# A nanobody for an Oxalobacter Xcc1710-like protein

The target was the Xcc1710-like domain-containing protein from Oxalobacter.

Target sequence: MNIEPENTGASQTVTAVTDETITINGTGYTHSLIVMPDMLPVLWPIHSFDELTLPDLIELEQYKPDIIVLGTGRKTRFLRQEETFLLLEKGILIECMNNRAACGAYNLIVAEDRHALLALIMEEMEEIKQ

Starting nanobody, numbered sequentially along its chain: EVQLVESGGGTVQPGGSLRLSCEVSGTGFYINGMGWDRQAPGKQRELVATIYVRGRTKYADSVKGRFAISRDKDKNTVYLEMNNLKPEDTAVYYCDVKSQYKDDGTDHDSWGQGTQVTVSS

Co-folded model of the target and the binder:
């Protein structure tokens, strides 16, 4: 019998991910999110990777994470090199990957007792009307 | 496929103004954002301005405060208001649409044929 207790119900982890929905502790979300183990998910008013700005990323430091895992949507995208250098000068570590990979990485980092912040972009799109 | 029709270019004196238009049409994809790139002779193409689905905007530092991007969603048209034009704004301006195919979500960027803007003293 495993005598080591598992901390369930207190830590926020990703329990499912699709292209349209991210599920955190059984609750589904369809908008961009900030996820950390010690608080409920927070709405992130970012609607596509291309609209993301350096100030938006610097603002995440308010949560004092050890590392930021940035979910860039369906496909992995990267920050410009000069943006990455500026963030690093401020001590802000960001790893960019698609949302599926980001959710997996976040769960692994949290399982290692590191203070990870998952910033997920759920892109808003529209159909062209004819 | 995305189809783009650009207009509004021309020649103006320094300090002048122009308004560029781009009408967007087509089927089989979603739009993430629309905007404008420019390319001056002998230089690399650069982003000028983008407007996203929810209305947030992004500008190159060189045009902030002088250019304004806007969108008429009913006409599928994006506009670039260019004010206080300078000789360094001389370039071909391309309408740029960022989209994803409905079938597989693959990113697809489209550009128009371009419209010339010339600012001469």
């Amino acid at each position: 019998m495993n005598i080591e207790p598992e901390n369930t119900g207190a830590s926020q982890t990703v329990t499912a991910v699709t292209d349209e929905t991210i599920t955190i502790n059984g609750t589904g979300y369809t908008h961009s999110l900030i996820v950390m183990p010690d608080m409920l998910p927070v709405l992130w008013p970012i609607h596509s990777f291309d609209e993301l700005t350096l100030p938006d990323l610097i603002e995440l430091e308010q949560y004092k994470p050890d590392i930021i895992v940035l979910g860039t949507g369906r496909k992995t995208r990267f920050l410009r090199q000069e943006e990455t250098f500026l963030l690093l000068e401020k001590g802000i570590l960001i790893e960019c990957m698609n949302n599926r990979a980001a959710c997996g990485a976040y769960n692994l980092i949290v399982a290692e007792d590191r203070h990870a912040l998952l910033a997920l972009i759920m892109e808003e799109m529209e159909e062209i009307k004819q | 496929e995305v189809q783009l029709v650009e207009s509004g270019g021309g020649t103006v004196q320094p300090g002048g103004s122009l308004r560029l238009s781009c009408e967007v049409s087509g089927t089989g994809f979603y739009i993430n954002g629309m905007g404008w790139d420019r390319q001056a002779p002998g230089k690399q193409r650069e982003l000028v301005a983008t407007i996203y689905v929810r209305g947030r905007t992004k500008y190159a530092d060189s045009v902030k405060g002088r250019f304004a991007i806007s969108r008429d969603k009913d006409k599928n048209t994006v506009y670039l208001e260019m004010n206080n034009l300078k000789p360094e704004d001389t370039a071909v301006y391309y309408c740029d649409v960022k989209s994803q195919y409905k079938d597989d979500g693959t990113d697809h960027d489209s550009w128009g044929q371009g419209t010339q803007v010339t600012v001469s003293s």

Every structure and binding outcome here came from computational prediction, and none was measured in an experiment.

## CDR2 and the patch around target Glu51

The first mutant, Y52F, was predicted to be advantageous and became the parent sequence. Without its hydroxyl, the CDR2 ring still lay against target Asp50 and Glu51. Nearby, binder Arg56 and Lys58 gained hydrogen bonds to the target backbone at Glu51 and Leu52, respectively, so the smaller ring may have let its neighbours settle closer.

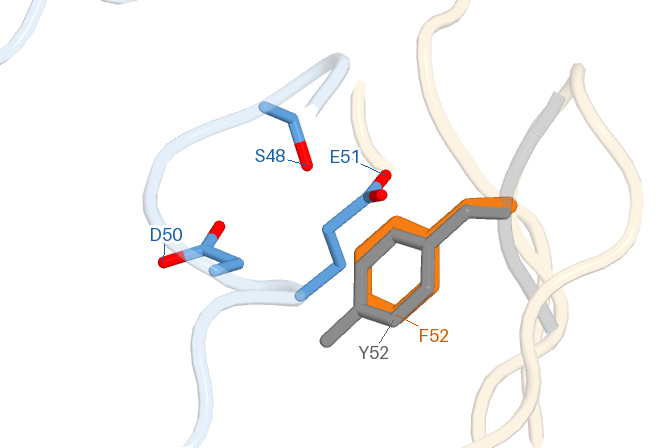
Y52F, with the old side chain gray, the new one orange, and target Ser48, Asp50 and Glu51 blue. Each close-up shows one of several predicted models, with close polar atoms joined by dashes; the description keeps to bonds found in a majority of the models.

F29M+R54Y was predicted to be damaging. Binder Met29 added a backbone hydrogen bond with target Ile128, while Tyr54 traded arginine's salt bridge with target Glu124 for hydrogen bonds to Ser48 and Glu51. Binder Arg56 also lost its salt bridge with target Asp56. Perhaps the new bonds could not repay the lost charge pairing.

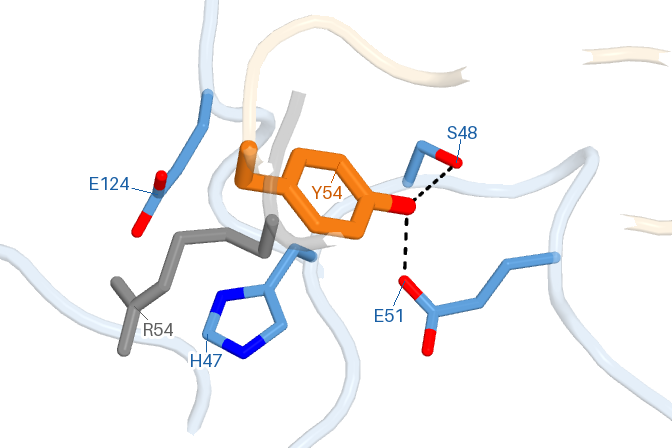
R54Y among target His47, Ser48, Glu51 and Glu124.

For R56Y+D107W, the prediction was damaging. Binder Arg56 had paired with target Glu51 and Asp56, whereas tyrosine leaned on His47. In CDR3, tryptophan gave up aspartate's salt bridges with target Arg74 and Lys75 to rest against Glu123 and Met125. Either loss of complementary charge could have mattered.

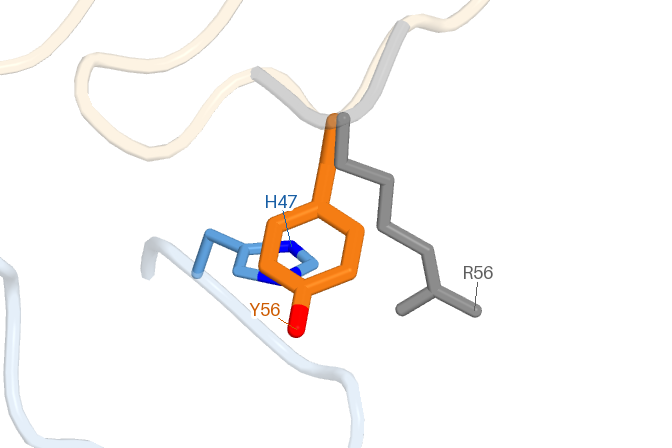
R56Y beside target His47, with the old binder laid onto the new pose.

G26N+F52H was predicted to be severely damaging. Binder Gly26 had offered a backbone hydrogen bond to target Gln130, and Phe52 had covered target Asp50 and Glu51. The mutant could not be placed reliably, leaving no new contacts to explain the result.

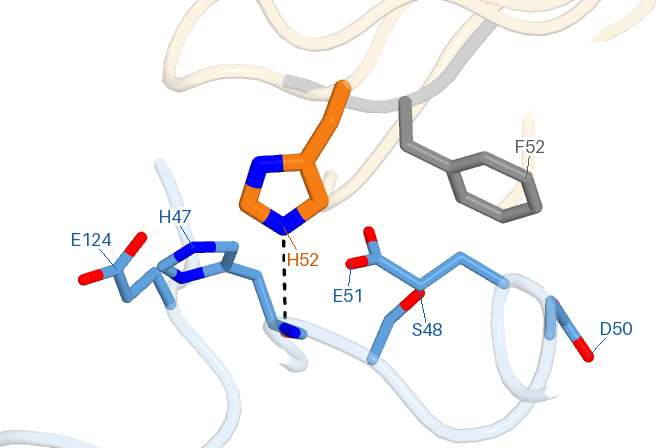
F52H near target His47, Ser48, Asp50, Glu51 and Glu124.

## The target's tail and the neighbouring acidic patch

Next came Y30K+I31H, predicted to be strongly damaging, with no trustworthy pose. In the parent sequence, Tyr30 lay along target Met125, Glu126 and Glu127. Binder Ile31 touched target Glu126 and Ile128, and its backbone hydrogen-bonded to that of Glu126. This pair alone could not show which replacement was responsible.

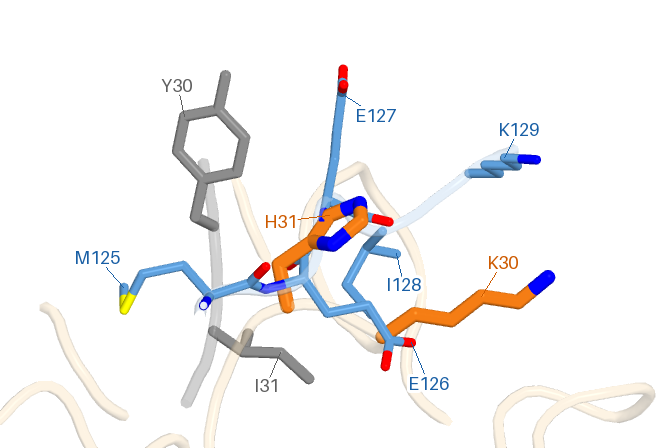
Y30K+I31H laid onto the earlier pose, beside target Met125 through Lys129.

R56Y+K102I came out as damaging in the prediction. Binder Tyr56 again met target His47 in place of Glu51 and Asp56, and binder Lys58 lost its hydrogen bond to target Asp50. Binder Ile102 still touched target Glu127, but could not supply lysine's salt bridge.

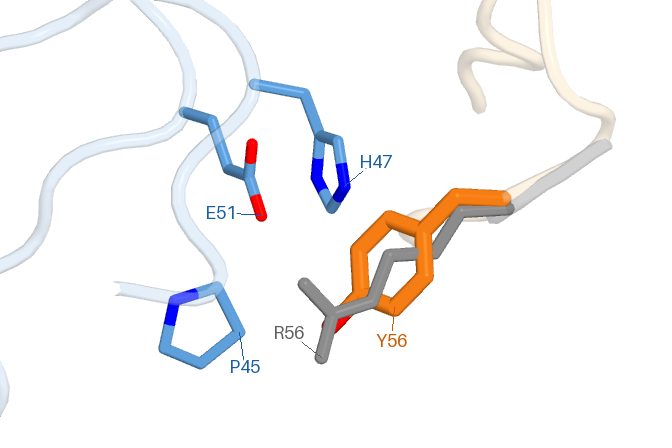
R56Y near target Pro45, His47 and Glu51, with the old binder laid onto the new pose.

R54T+R56I was predicted to be highly damaging, and its placement was uncertain. The arginines had formed salt bridges with target Glu124, Glu51 and Asp56. Short, neutral side chains probably lacked both the reach and the charge for this acidic surface.

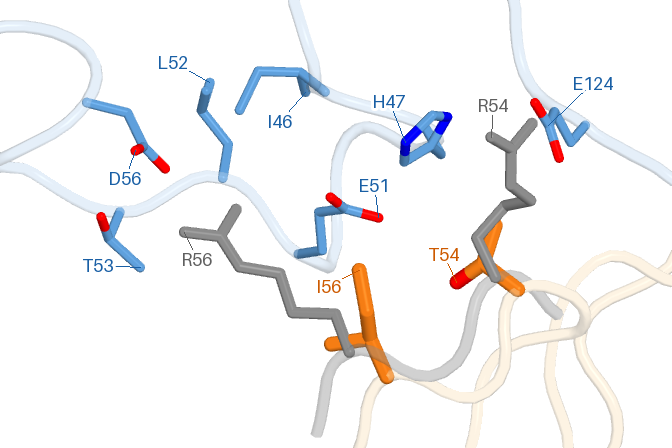
R54T+R56I near target His47, Glu51, Asp56 and Glu124.

I31R, on its own, was predicted to be severely damaging, and no dependable complex emerged. Isoleucine had fitted against target Glu126 and Ile128. A long, charged side chain may have disrupted that fit and the backbone pairing beside it, even with an acidic partner close by.

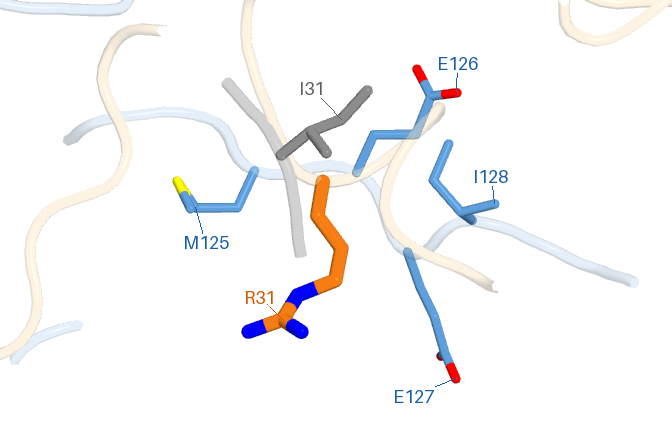
I31R laid onto the earlier pose, beside target Met125 through Ile128.

With I31S+N32R, the predicted effect was again strongly damaging, and the pose was unresolved. Serine removed most of the hydrophobic bulk that had met target Ile128, while arginine replaced an asparagine resting on target Met125. Every mutant lacking binder Ile31 had fared very poorly, although here Arg32 could have contributed.

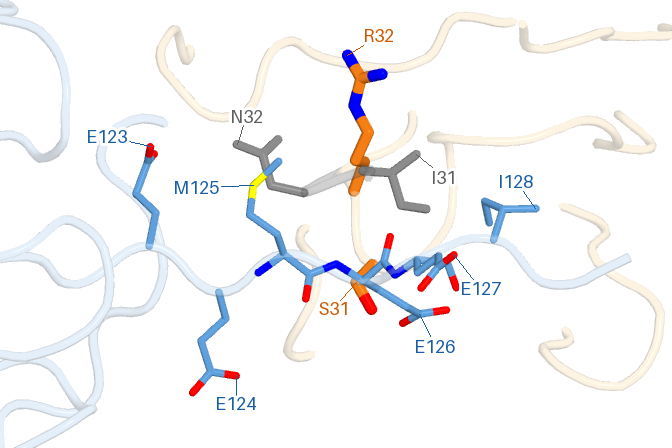
I31S+N32R laid onto the earlier pose, beside target Glu123 through Ile128.

## Around target Met125 and Glu51

R56K+Q100E was predicted to be damaging. Binder Lys56 kept the salt bridge with target Asp56 but lost that with Glu51. Binder Glu100 stayed against target Met125 and gained salt bridges with Arg74 and Lys75, yet also sat near target Glu123. That repulsion, or lysine's shorter reach, may have outweighed the gains.

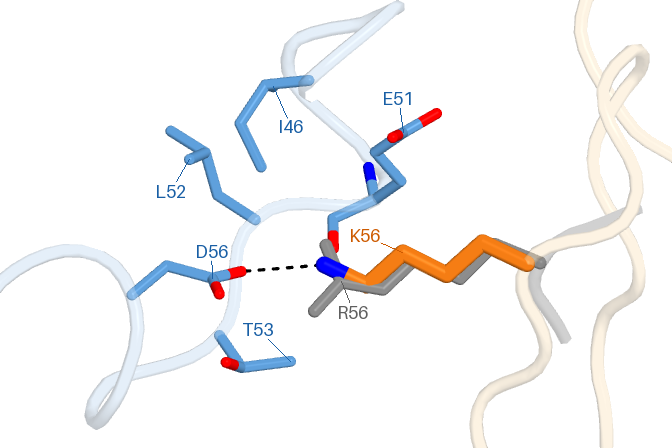
R56K among target Ile46, Glu51, Leu52, Thr53 and Asp56.

The single replacement Y30I was computed to be damaging. Isoleucine touched target Met125, Glu126 and Glu127, just as tyrosine had. Target Ile128 gained contacts with binder Val2 and Phe29 and lost touch with binder Asn76. These shifts did not clearly explain the decline.

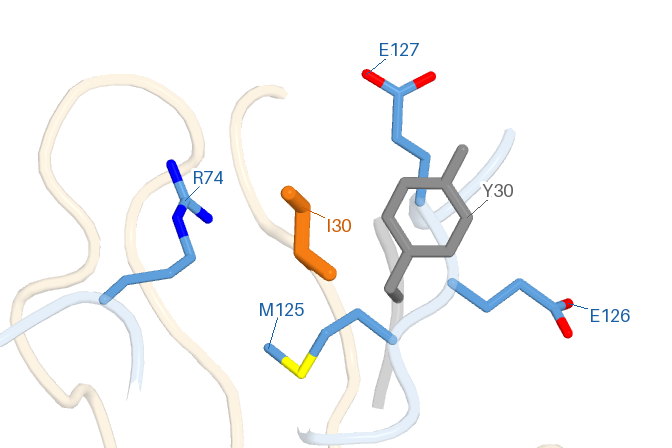
Y30I beside target Arg74, Met125, Glu126 and Glu127.

Y30K+Y101R was predicted to be advantageous, and both replacements joined Y52F in the parent sequence. Binder Lys30 retained only the contact with target Met125, and binder position 101 had no stable partner before or after. The contacts did not explain the gain, though added positive charge may have suited the acidic tail. In hindsight, I31H looked the likelier problem in Y30K+I31H.

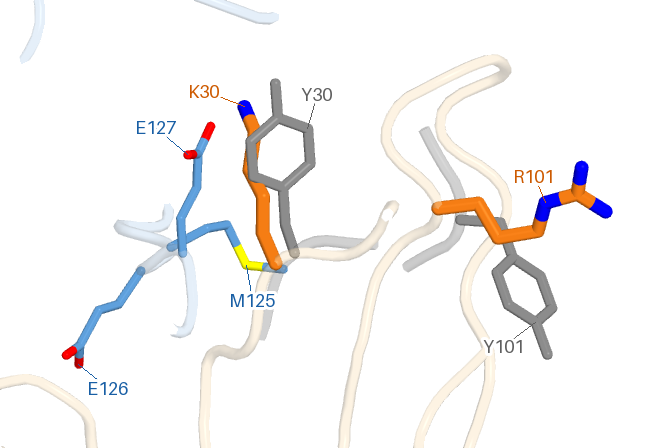
Y30K+Y101R with target Met125, Glu126 and Glu127.

F52G+K58F was predicted to be heavily damaging, leaving the nanobody without a credible placement. Glycine removed the ring that had met target Asp50 and Glu51. Phenylalanine, meanwhile, had no side-chain donor to replace lysine's hydrogen bonds to the target backbone at Asp50 and Leu52.

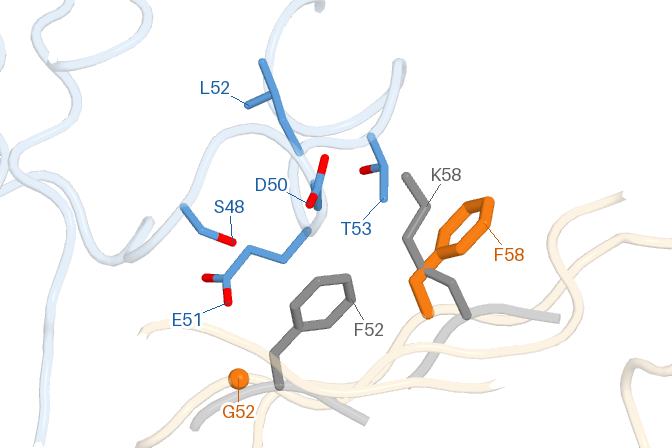
F52G+K58F near target Ser48 and Asp50 through Thr53.

For R54N+R56W, the modelled effect was damaging. Binder Asn54 only grazed target His47 and Glu124, losing the salt bridge to the latter. Binder Trp56, like tyrosine before it, left target Glu51 and Asp56 for His47, and binder Lys58 lost its hold on the target backbone. New hydrogen bonds from CDR1 apparently did not compensate.

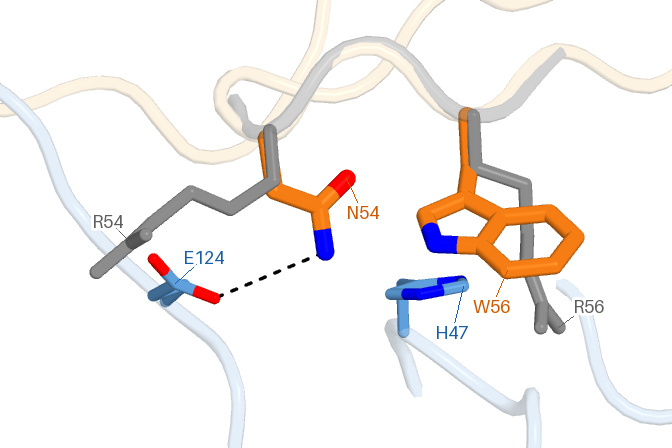
R54N+R56W beside target His47 and Glu124, with the old binder laid onto the new pose.

F52H+K58R was predicted to be severely damaging, with no reliable pose. Binder position 58 kept its charge, but bulkier arginine may not have fitted against target Asp50 and Leu52. Polar histidine may also have been a poor substitute for phenylalanine, though neither replacement was tried alone.

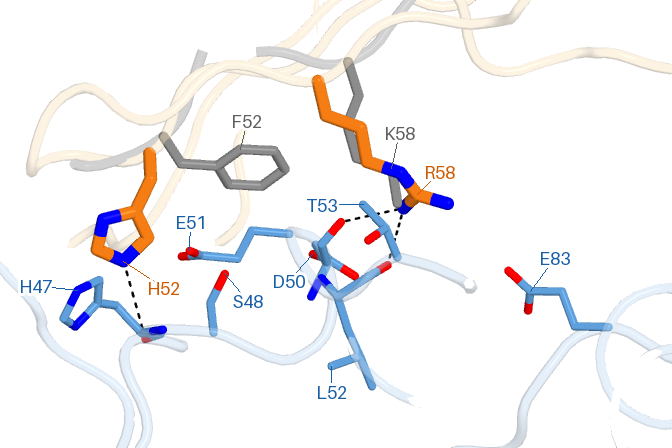
F52H+K58R near target His47, Ser48, Asp50 through Thr53, and Glu83.

## The loops facing target Glu123 to Met125

Q100R was predicted to be advantageous and was carried into the parent sequence. Arginine preserved glutamine's contact with target Met125 and added a salt bridge with Glu123, while binder Asn32 gained a hydrogen bond to the backbone of target Glu124. Those gains seemed to outweigh lying against the like-charged target Arg74 and losing the bridge from binder Asp107 to target Lys75.

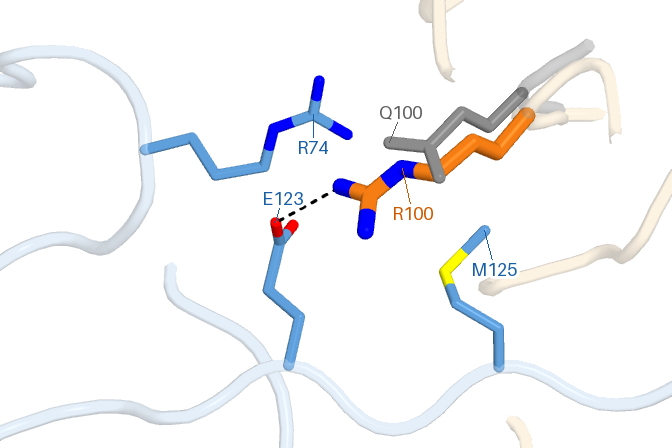
Q100R among target Arg74, Glu123 and Met125.

R56K+R100E was computed to be damaging. Binder Lys56 reproduced the contacts that arginine made in this parent sequence. Binder Glu100 paired with target Arg74 and Lys75, but turned attraction to Glu123 into repulsion, and binder Lys30 lost touch with target Glu126 and Glu127. The contacts pointed toward the charge reversal, without isolating it.

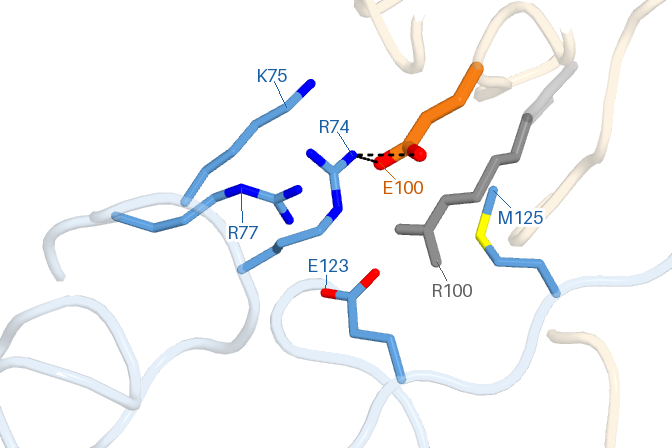
R100E among target Arg74, Lys75, Arg77, Glu123 and Met125.

N32S was predicted to be tolerated, an essentially neutral change, and the parent sequence kept asparagine. Serine still touched target Met125 but dropped the hydrogen bond to the backbone of Glu124, suggesting that this bond contributed little.

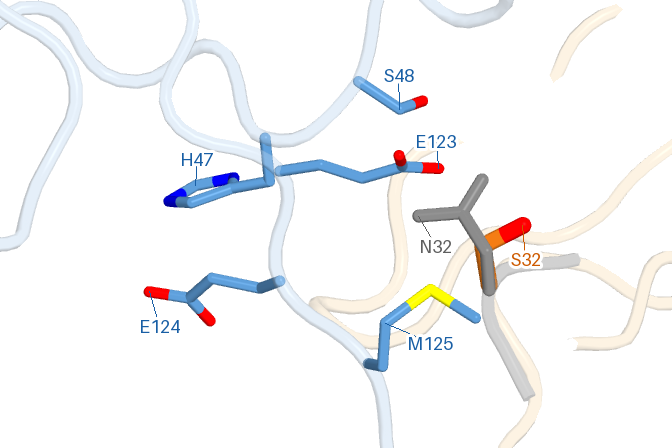
N32S near target His47, Ser48, Glu123, Glu124 and Met125.

## The interface as a whole

The best design carried Y30K+Y52F+Q100R+Y101R. It was predicted to be far better than the starting nanobody, with moderate confidence in its modelled interface.

Final sequence: EVQLVESGGGTVQPGGSLRLSCEVSGTGFKINGMGWDRQAPGKQRELVATIFVRGRTKYADSVKGRFAISRDKDKNTVYLEMNNLKPEDTAVYYCDVKSRRKDDGTDHDSWGQGTQVTVSS

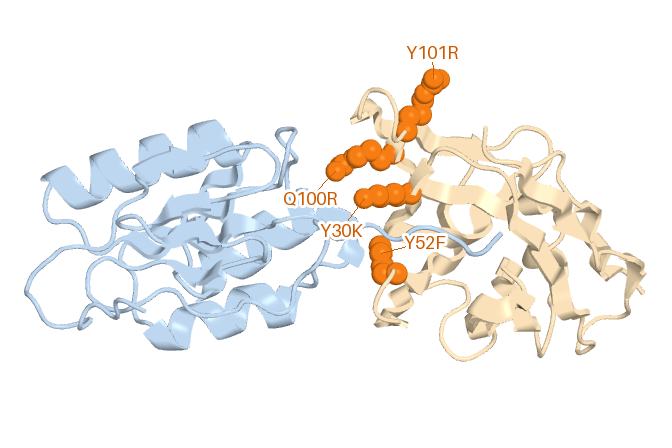
The final complex, with the target pale blue, the binder pale orange, and the side chains from Y30K+Y52F+Q100R+Y101R as orange spheres.

So what did this target want? The predictions favored long, positive side chains facing its acids: binder Arg54 at target Glu124, Arg56 at target Asp56, Arg100 at target Glu123, and Lys102 at target Glu127. The nanobody's framework Arg71 and Lys73 also paired with target Glu126, but were never varied. Binder Lys30 and Arg101 were favored as a pair.

Among those charges, the predictions favored a hydrophobic fit, with binder Ile31 against the target's tail and binder Phe52 against target Asp50 and Glu51, where binder Lys58 held the neighbouring backbone. Binder position 32 accepted either of the small polar residues asparagine and serine.

The changes to avoid, by these predictions, were aromatic or short neutral replacements for the CDR2 arginines, histidine or glycine at binder position 52, and glutamate at 100, although that evidence came from paired replacements. Single replacements warned against isoleucine at binder position 30 and, most strongly, arginine at 31: even on this acidic surface, positive charge was no substitute for the hydrophobic side chain there.